Client: A methionine on one of the target's loops sits beneath a cluster of aromatic side chains from my minibinder. The target is the copper(I)-binding protein from Paracandidimonas soli.

The target sequence is: MRQIPAPLALLLCAWLATPAVQARQHADHAHAHTHASGHAHGAGDAFPDPASATAPEGLLIRDCWIRAMPAGLPSAAYFRMENTGDKPLTLHAARSPVFGHAMLHTSQGGGMKTLPSLPIPVGGALDFSPRGNHVMLEQPSRPPQPGETLPLSFWFGGSLVATADCAVKPAGTLQ

The starting binder is: MSKKEKKQEKYKEKLEKLLDKWLKERKDPKKAKKITDKMWKILELVENEGVKEIDLFFLEWAEWKNKQQ

Folding the sequences together gives this model.
Amino acid sequence: MRQIPAPLALLLCAWLATPAVQARQHADHAHAHTHASGHAHGAGDAFPDPASATAPEGLLIRDCWIRAMPAGLPSAAYFRMENTGDKPLTLHAARSPVFGHAMLHTSQGGGMKTLPSLPIPVGGALDFSPRGNHVMLEQPSRPPQPGETLPLSFWFGGSLVATADCAVKPAGTLQ
Amino acid sequence: MSKKEKKQEKYKEKLEKLLDKWLKERKDPKKAKKITDKMWKILELVENEGVKEIDLFFLEWAEWKNKQQ
Repeated sequence: MRQIPAPLALLLCAWLATPAVQARQHADHAHAHTHASGHAHGAGDAFPDPASATAPEGLLIRDCWIRAMPAGLPSAAYFRMENTGDKPLTLHAARSPVFGHAMLHTSQGGGMKTLPSLPIPVGGALDFSPRGNHVMLEQPSRPPQPGETLPLSFWFGGSLVATADCAVKPAGTLQ
Repeated sequence: MSKKEKKQEKYKEKLEKLLDKWLKERKDPKKAKKITDKMWKILELVENEGVKEIDLFFLEWAEWKNKQQ
């Protein structure tokens, strides 16, 4: 285990002071940048609070699992999602409290691509499986361990959110 | 451990080292691409399906991250 001698982050905070001595008199460079950083694809801000959201009627999420990985490496989630309701749905995003970043991805076609959304017509299904579609899960607050169950929430637009309990499985799991 | 198994373990170790190197050097686009190209060459020699699936996932993720820069 390696200790980082970074209590000297005080030294780097002096950057703020160097322009700040005169910048406080000239004011306000930071105001637009903080919003621009938040706007830099912080689309997660549009994802409603799962506790106050409503699940789409007739949506079933089955066999959700998350691949366990060491810290610093991404995980993936896999599942089958079925629309047995009477309205078409569109999956827009996923979120987990354990991971700082989640997005819809595919490995089909020989490389990873981001998927902006996925339609689920009435009577249709999505199958997220190794080598196909997956939820890319990055920046875990802690490494997921086999045997755990972790929540994964899915956004279908507006206030529609469904949450699955996903089994964490060993890294080499193929299905 | 057979000679075949020792060789396969060597490939696995090399892939792990290359991924670690990529994590440290990925901000340099030329080095990042060189590393992922080397990983592809070694991955072709891996025979264990579970190891291959994991390493393919990481390699494709690394290439995707390279393109985001």

Consultant: That methionine is the target's Met112, and the binder meets it with its third helix. Every structure and outcome here is computed, with none measured. Each trial is compared with the incumbent, the best design so far.

Client: The binder's Glu53, in helix 3, forms a salt bridge with the target's Arg67 and rests against Leu174. Does Glu53 to Arg reduce binding?

Consultant: Yes, predicted binding falls sharply. The variant has no reliable placement, so its contacts are unknown. The likely trouble is that a positive charge now faces Arg67, turning attraction into repulsion.

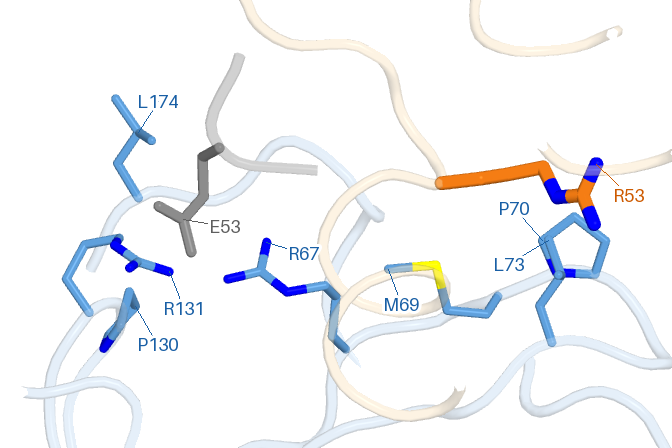
Glu53 to Arg, overlaid on the earlier pose near the target's Arg67, Arg131 and Leu174, with the old side chain gray, the new one orange and target residues blue. These views use one predicted model apiece and draw its polar contacts as dashes; the description keeps to bonds found in a majority of the models.

Client: The binder's Trp64 lies against the target's Met103, His105 and Met112. If I order Trp64 to Asn, should I expect better or worse binding?

Consultant: Worse; predicted binding drops, and no convincing pose emerges. A small polar amide probably cannot cover those methionines and the histidine as a broad indole ring does.

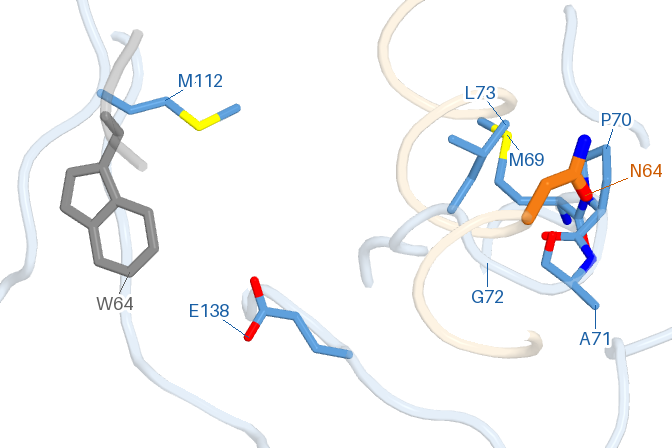
Trp64 to Asn, overlaid on the earlier pose, with target residues including Leu73, Met112 and Glu138.

Client: Back to the binder's Glu53, the partner of Arg67. How would you categorise Glu53 to Tyr?

Consultant: Strongly affinity-reducing in the prediction, again without a dependable pose. Tyrosine is neutral, so repulsion cannot explain both replacements here. Both are larger than glutamate and remove its negative charge, which suggests that the acid itself matters.

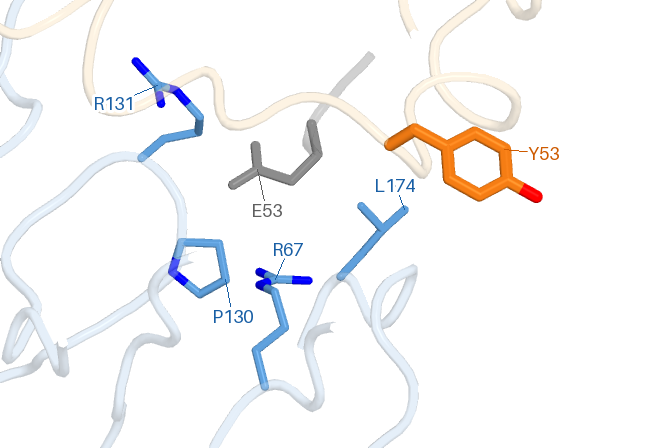
Glu53 to Tyr, overlaid on the earlier pose beside the target's Arg67, Arg131 and Leu174.

Client: The binder's Trp61 touches the target's Pro74, Met112 and Met136 and hydrogen-bonds to Glu138. Does Trp61 to Ile weaken binding?

Consultant: Yes, it is predicted to, and the complex becomes uncertain. Isoleucine is still hydrophobic, but it is smaller and has no side-chain hydrogen-bond donor. Lost coverage, the lost bond or both could be responsible.

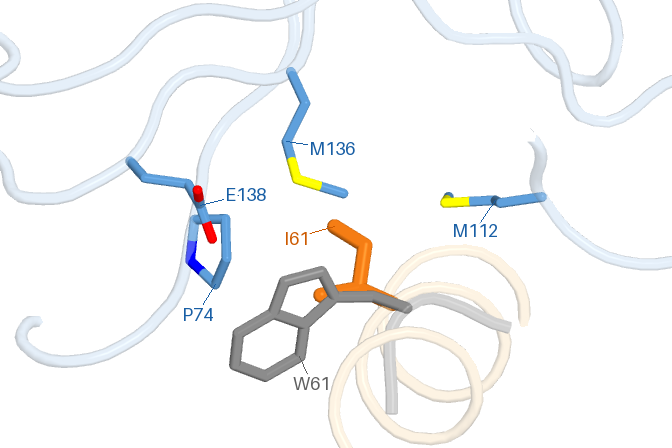
Trp61 to Ile, with the target's Pro74, Met112, Met136 and Glu138.

Client: The binder's Glu60 hydrogen-bonds to the target's Ser107, pairs with Arg131 and touches Gly111 and Met112. Would Glu60 to Tyr bind better or worse?

Consultant: Worse, by prediction, with no trustworthy pose to inspect. Tyrosine gives up the charge that suits Arg131, and its ring may fit poorly against the loop carrying Ser107.

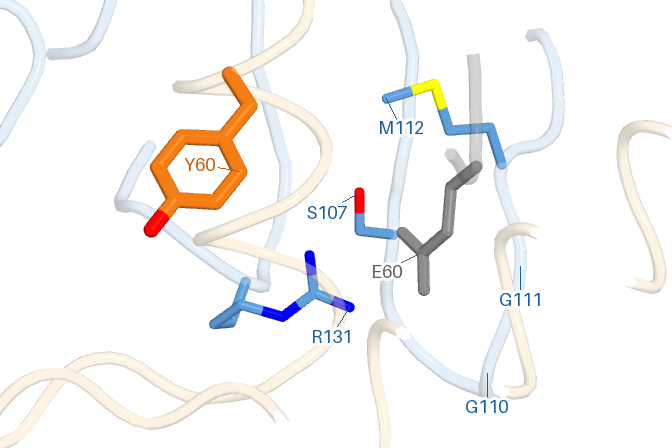
Glu60 to Tyr, overlaid on the earlier pose near the target's Ser107, Met112 and Arg131.

Client: The binder's Phe58 sits against the target's Met69, Leu73 and Pro74. Which category fits Phe58 to Ile?

Consultant: Affinity-reducing, as modelled, and the binder's position is unresolved. A flat ring may suit this nonpolar loop better than a shorter, branched side chain. The starting design remains the incumbent.

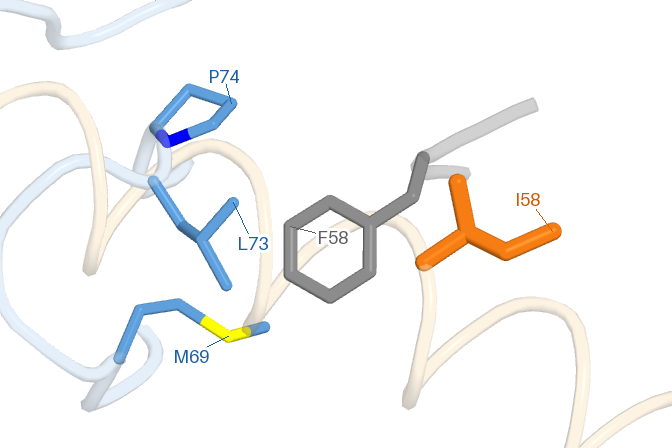
Phe58 to Ile, overlaid on the earlier pose by the target's Met69, Leu73 and Pro74.

Client: The binder's Gly50, early in helix 3, only grazes the target's Gly172 and Leu174. Does Gly50 to Glu reduce binding?

Consultant: No, it increases predicted binding, and this variant becomes the incumbent. Glu50 settles against both residues and the pose shifts. The binder's Leu23 reaches the target's Leu73, Glu49 pairs with Arg131, and Glu53 lies closer against Arg67. Meanwhile the binder's Phe57 leaves His134, and Phe58 leaves Met69 and Pro74. Glutamate offers more contact surface than glycine and favors a helix more, and either could help.

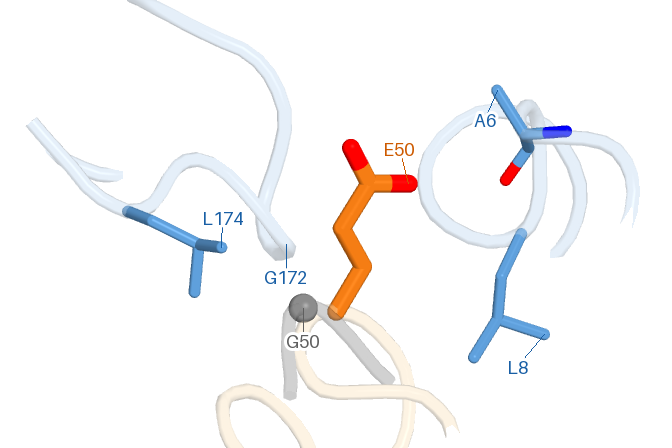
Gly50 to Glu, with the old binder overlaid on the new pose near the target's Gly172 and Leu174.

Client: In helix 1, the binder's Leu19 now touches the target's Trp15 and Leu73. Is Leu19 to Phe a better or worse one to order?

Consultant: Much worse; predicted binding drops steeply. Phe19 keeps Leu73 but not Trp15. The pose moves, with the binder's Phe58 regaining Met69 and Leu23 losing Leu73. The larger ring may prevent helix 1 from seating well against that loop.

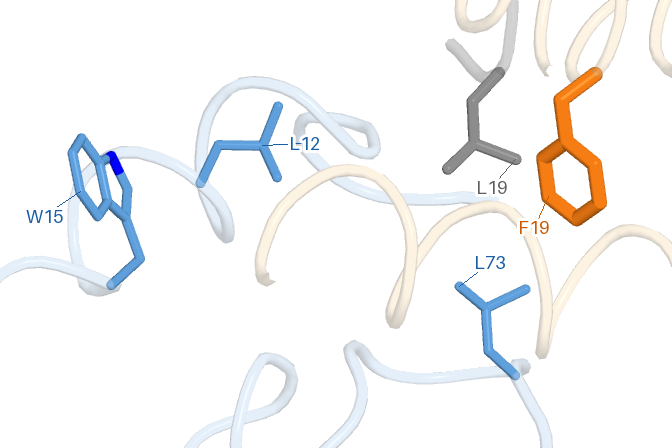
Leu19 to Phe, with the target's Leu12, Trp15 and Leu73.

Client: The binder's Asn48, in the loop before helix 3, has no lasting contact with the target. How do you classify Asn48 to Ile?

Consultant: Strongly affinity-reducing, according to the prediction. Ile48 makes no stable contact either, but the pose shifts and the binder's Phe57 loses a contact with the target's Arg67. The effect is presumably indirect. Asparagine often supports turns and caps helices, jobs that isoleucine does poorly.

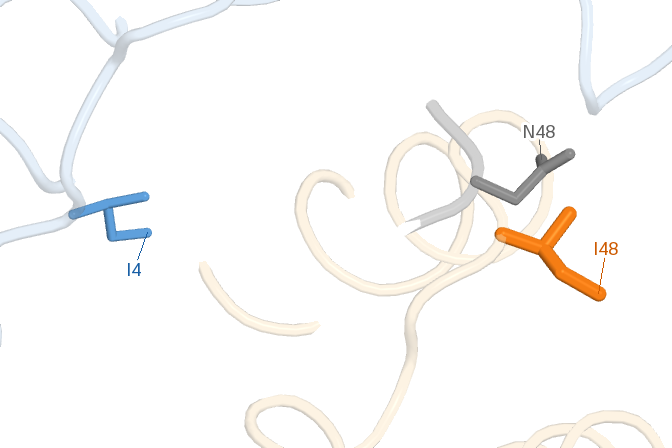
Asn48 to Ile, with the target's Ile4.

Client: The binder's Val51, in helix 3, just brushes the target's Leu8. Does Val51 to Gly lower binding?

Consultant: Yes, the predicted loss is large. Gly51 holds no contact with the target, and the binder adopts a different pose. So faint a contact hardly explains that. Glycine may loosen the helix or leave a gap in the binder's own packing.

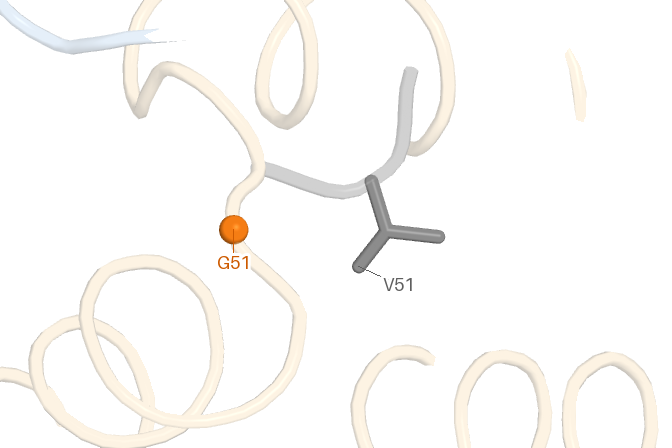
Val51 to Gly, with the old binder overlaid on the new pose and no target residue close enough to draw.

Client: The binder's Glu49 has its salt bridge to the target's Arg131 and also touches Leu174. Should I expect more or less from Glu49 to Met?

Consultant: Far less; computed binding falls and no pose is well supported. Methionine cannot make the salt bridge. It also removes a negative charge from the start of a helix, where such charges tend to stabilise the fold, so the cause is uncertain.

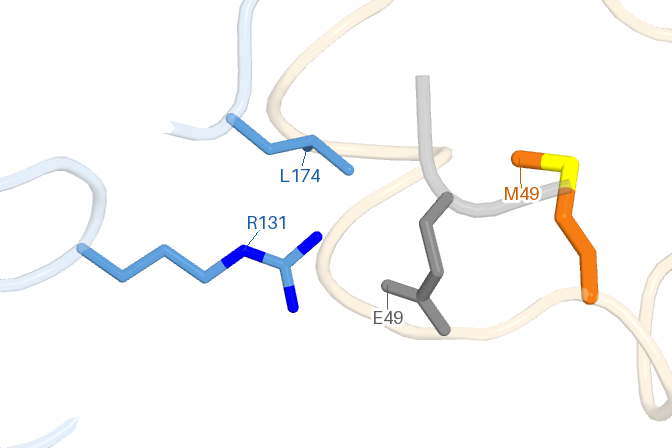
Glu49 to Met, overlaid on the earlier pose beside the target's Arg131 and Leu174.

Client: Returning to the binder's Leu19, against the target's Trp15 and Leu73, how would you categorise Leu19 to Val?

Consultant: Strongly affinity-enhancing in the prediction, so the new incumbent carries Val19 along with Glu50. Val19 keeps Leu73 and gives up Trp15. As the pose shifts, the binder's Glu49 loses Arg131 and Glu50 loses Leu174, so the contacts alone do not explain the gain. Phenylalanine also lost Trp15, which leaves size as a plausible difference: a compact side chain may seat better by Leu73. The Glu49 salt bridge also looks dispensable in this pose.

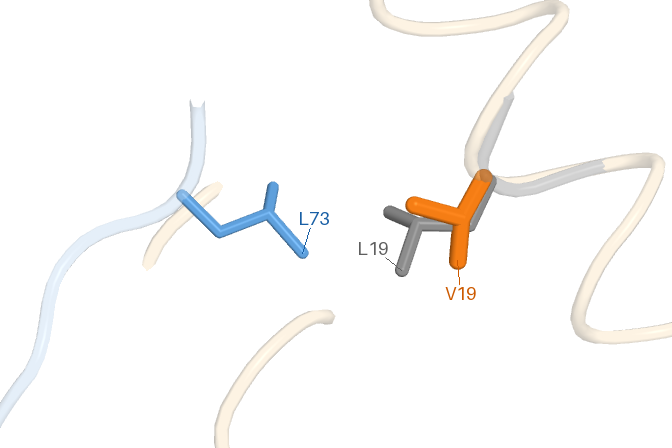
Leu19 to Val, with the old binder overlaid on the new pose at the target's Leu73.

Client: The binder's Glu13, in helix 1, makes no consistent contact with the target. Does Glu13 to Lys reduce binding?

Consultant: No, predicted binding holds, and the incumbent stays. Lys13 is also clear of the target, which probably explains why the charge reversal is tolerated. The binder's Glu49 regains its salt bridge with Arg131, to no evident benefit.

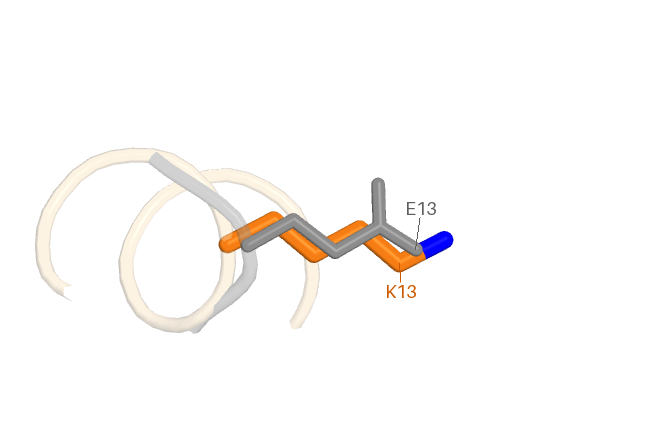
Glu13 to Lys, with no target residue near enough to be shown.

Client: The binder's Asp55 is on helix 3 but has no persistent target contact. Is Asp55 to Tyr better or worse to order?

Consultant: Neither; it is predicted to bind about the same and is not carried forward. Tyr55 does not engage the target either, so the added ring apparently has nothing there to gain from or collide with.

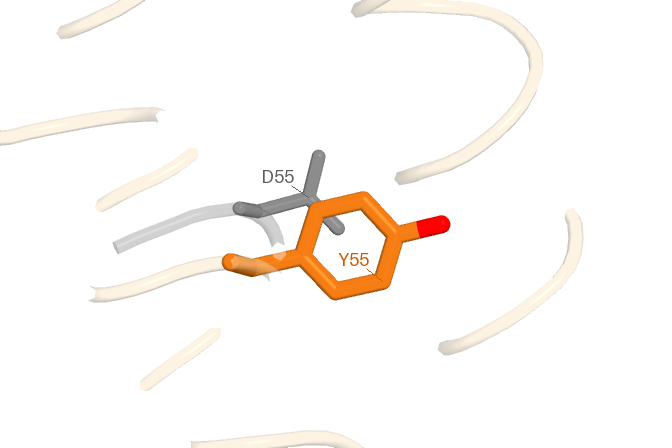
Asp55 to Tyr, with no target residue within drawing range.

Client: The binder's Phe58 now touches only the target's Leu73. What is the category for Phe58 to Tyr?

Consultant: Affinity-reducing, and by a wide predicted margin. Tyr58 still lies against Leu73, so the contacts do not show why. The added hydroxyl may be crowded or poorly solvated. Together with the isoleucine result, this suggests that the position prefers a plain nonpolar ring.

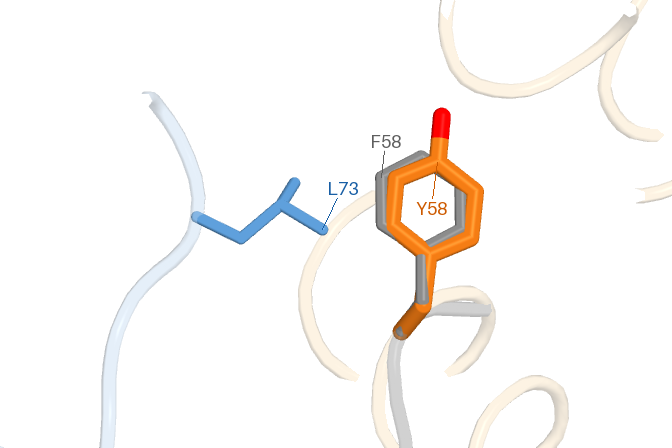
Phe58 to Tyr, beside the target's Leu73.

Client: Which design comes out best overall?

Consultant: The starting binder with Gly50 to Glu and Leu19 to Val. It is predicted to bind far better than the start, with a confidently modelled interface.

Its sequence is: MSKKEKKQEKYKEKLEKLVDKWLKERKDPKKAKKITDKMWKILELVENEEVKEIDLFFLEWAEWKNKQQ

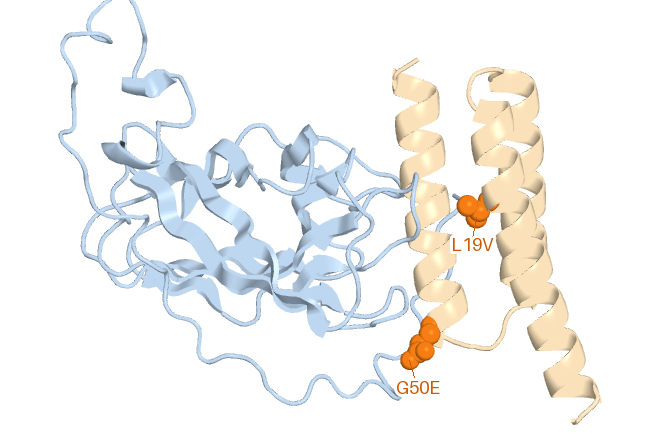
The whole final complex, with the target pale blue, the binder pale orange and the side chains that differ from the start as orange spheres.

Client: So what does this target want from a binder?

Consultant: The predictions favor an aromatic face on helix 3, over the target's methionines. The binder's Trp61 covers Pro74, Met112 and Met136 while hydrogen-bonding to Glu138, and Trp64 covers Met103, His105 and Met112. Phe57 spreads across the middle of the site, though no trial replaces it. The target's Leu73 is best served by the binder's Phe58 and a compact Val19, with Leu23 alongside.

Around that core, they favor glutamates on the binder: Glu53 for the target's Arg67 and Arg131, Glu60 for Ser107, and Glu50 against Gly172. Other salt bridges, none tested directly, join the binder's Lys65 to Glu138, and its Asp37 and Glu63 to Arg2.

They argue against shrinking the tryptophans, removing the acids at binder positions 49, 53 and 60, adding bulk at 19, or putting isoleucine or tyrosine at 58. Binder positions 13 and 55 tolerate the replacements tried, but the predictions favor keeping Asn48 and Val51, even though they make little or no contact with the target.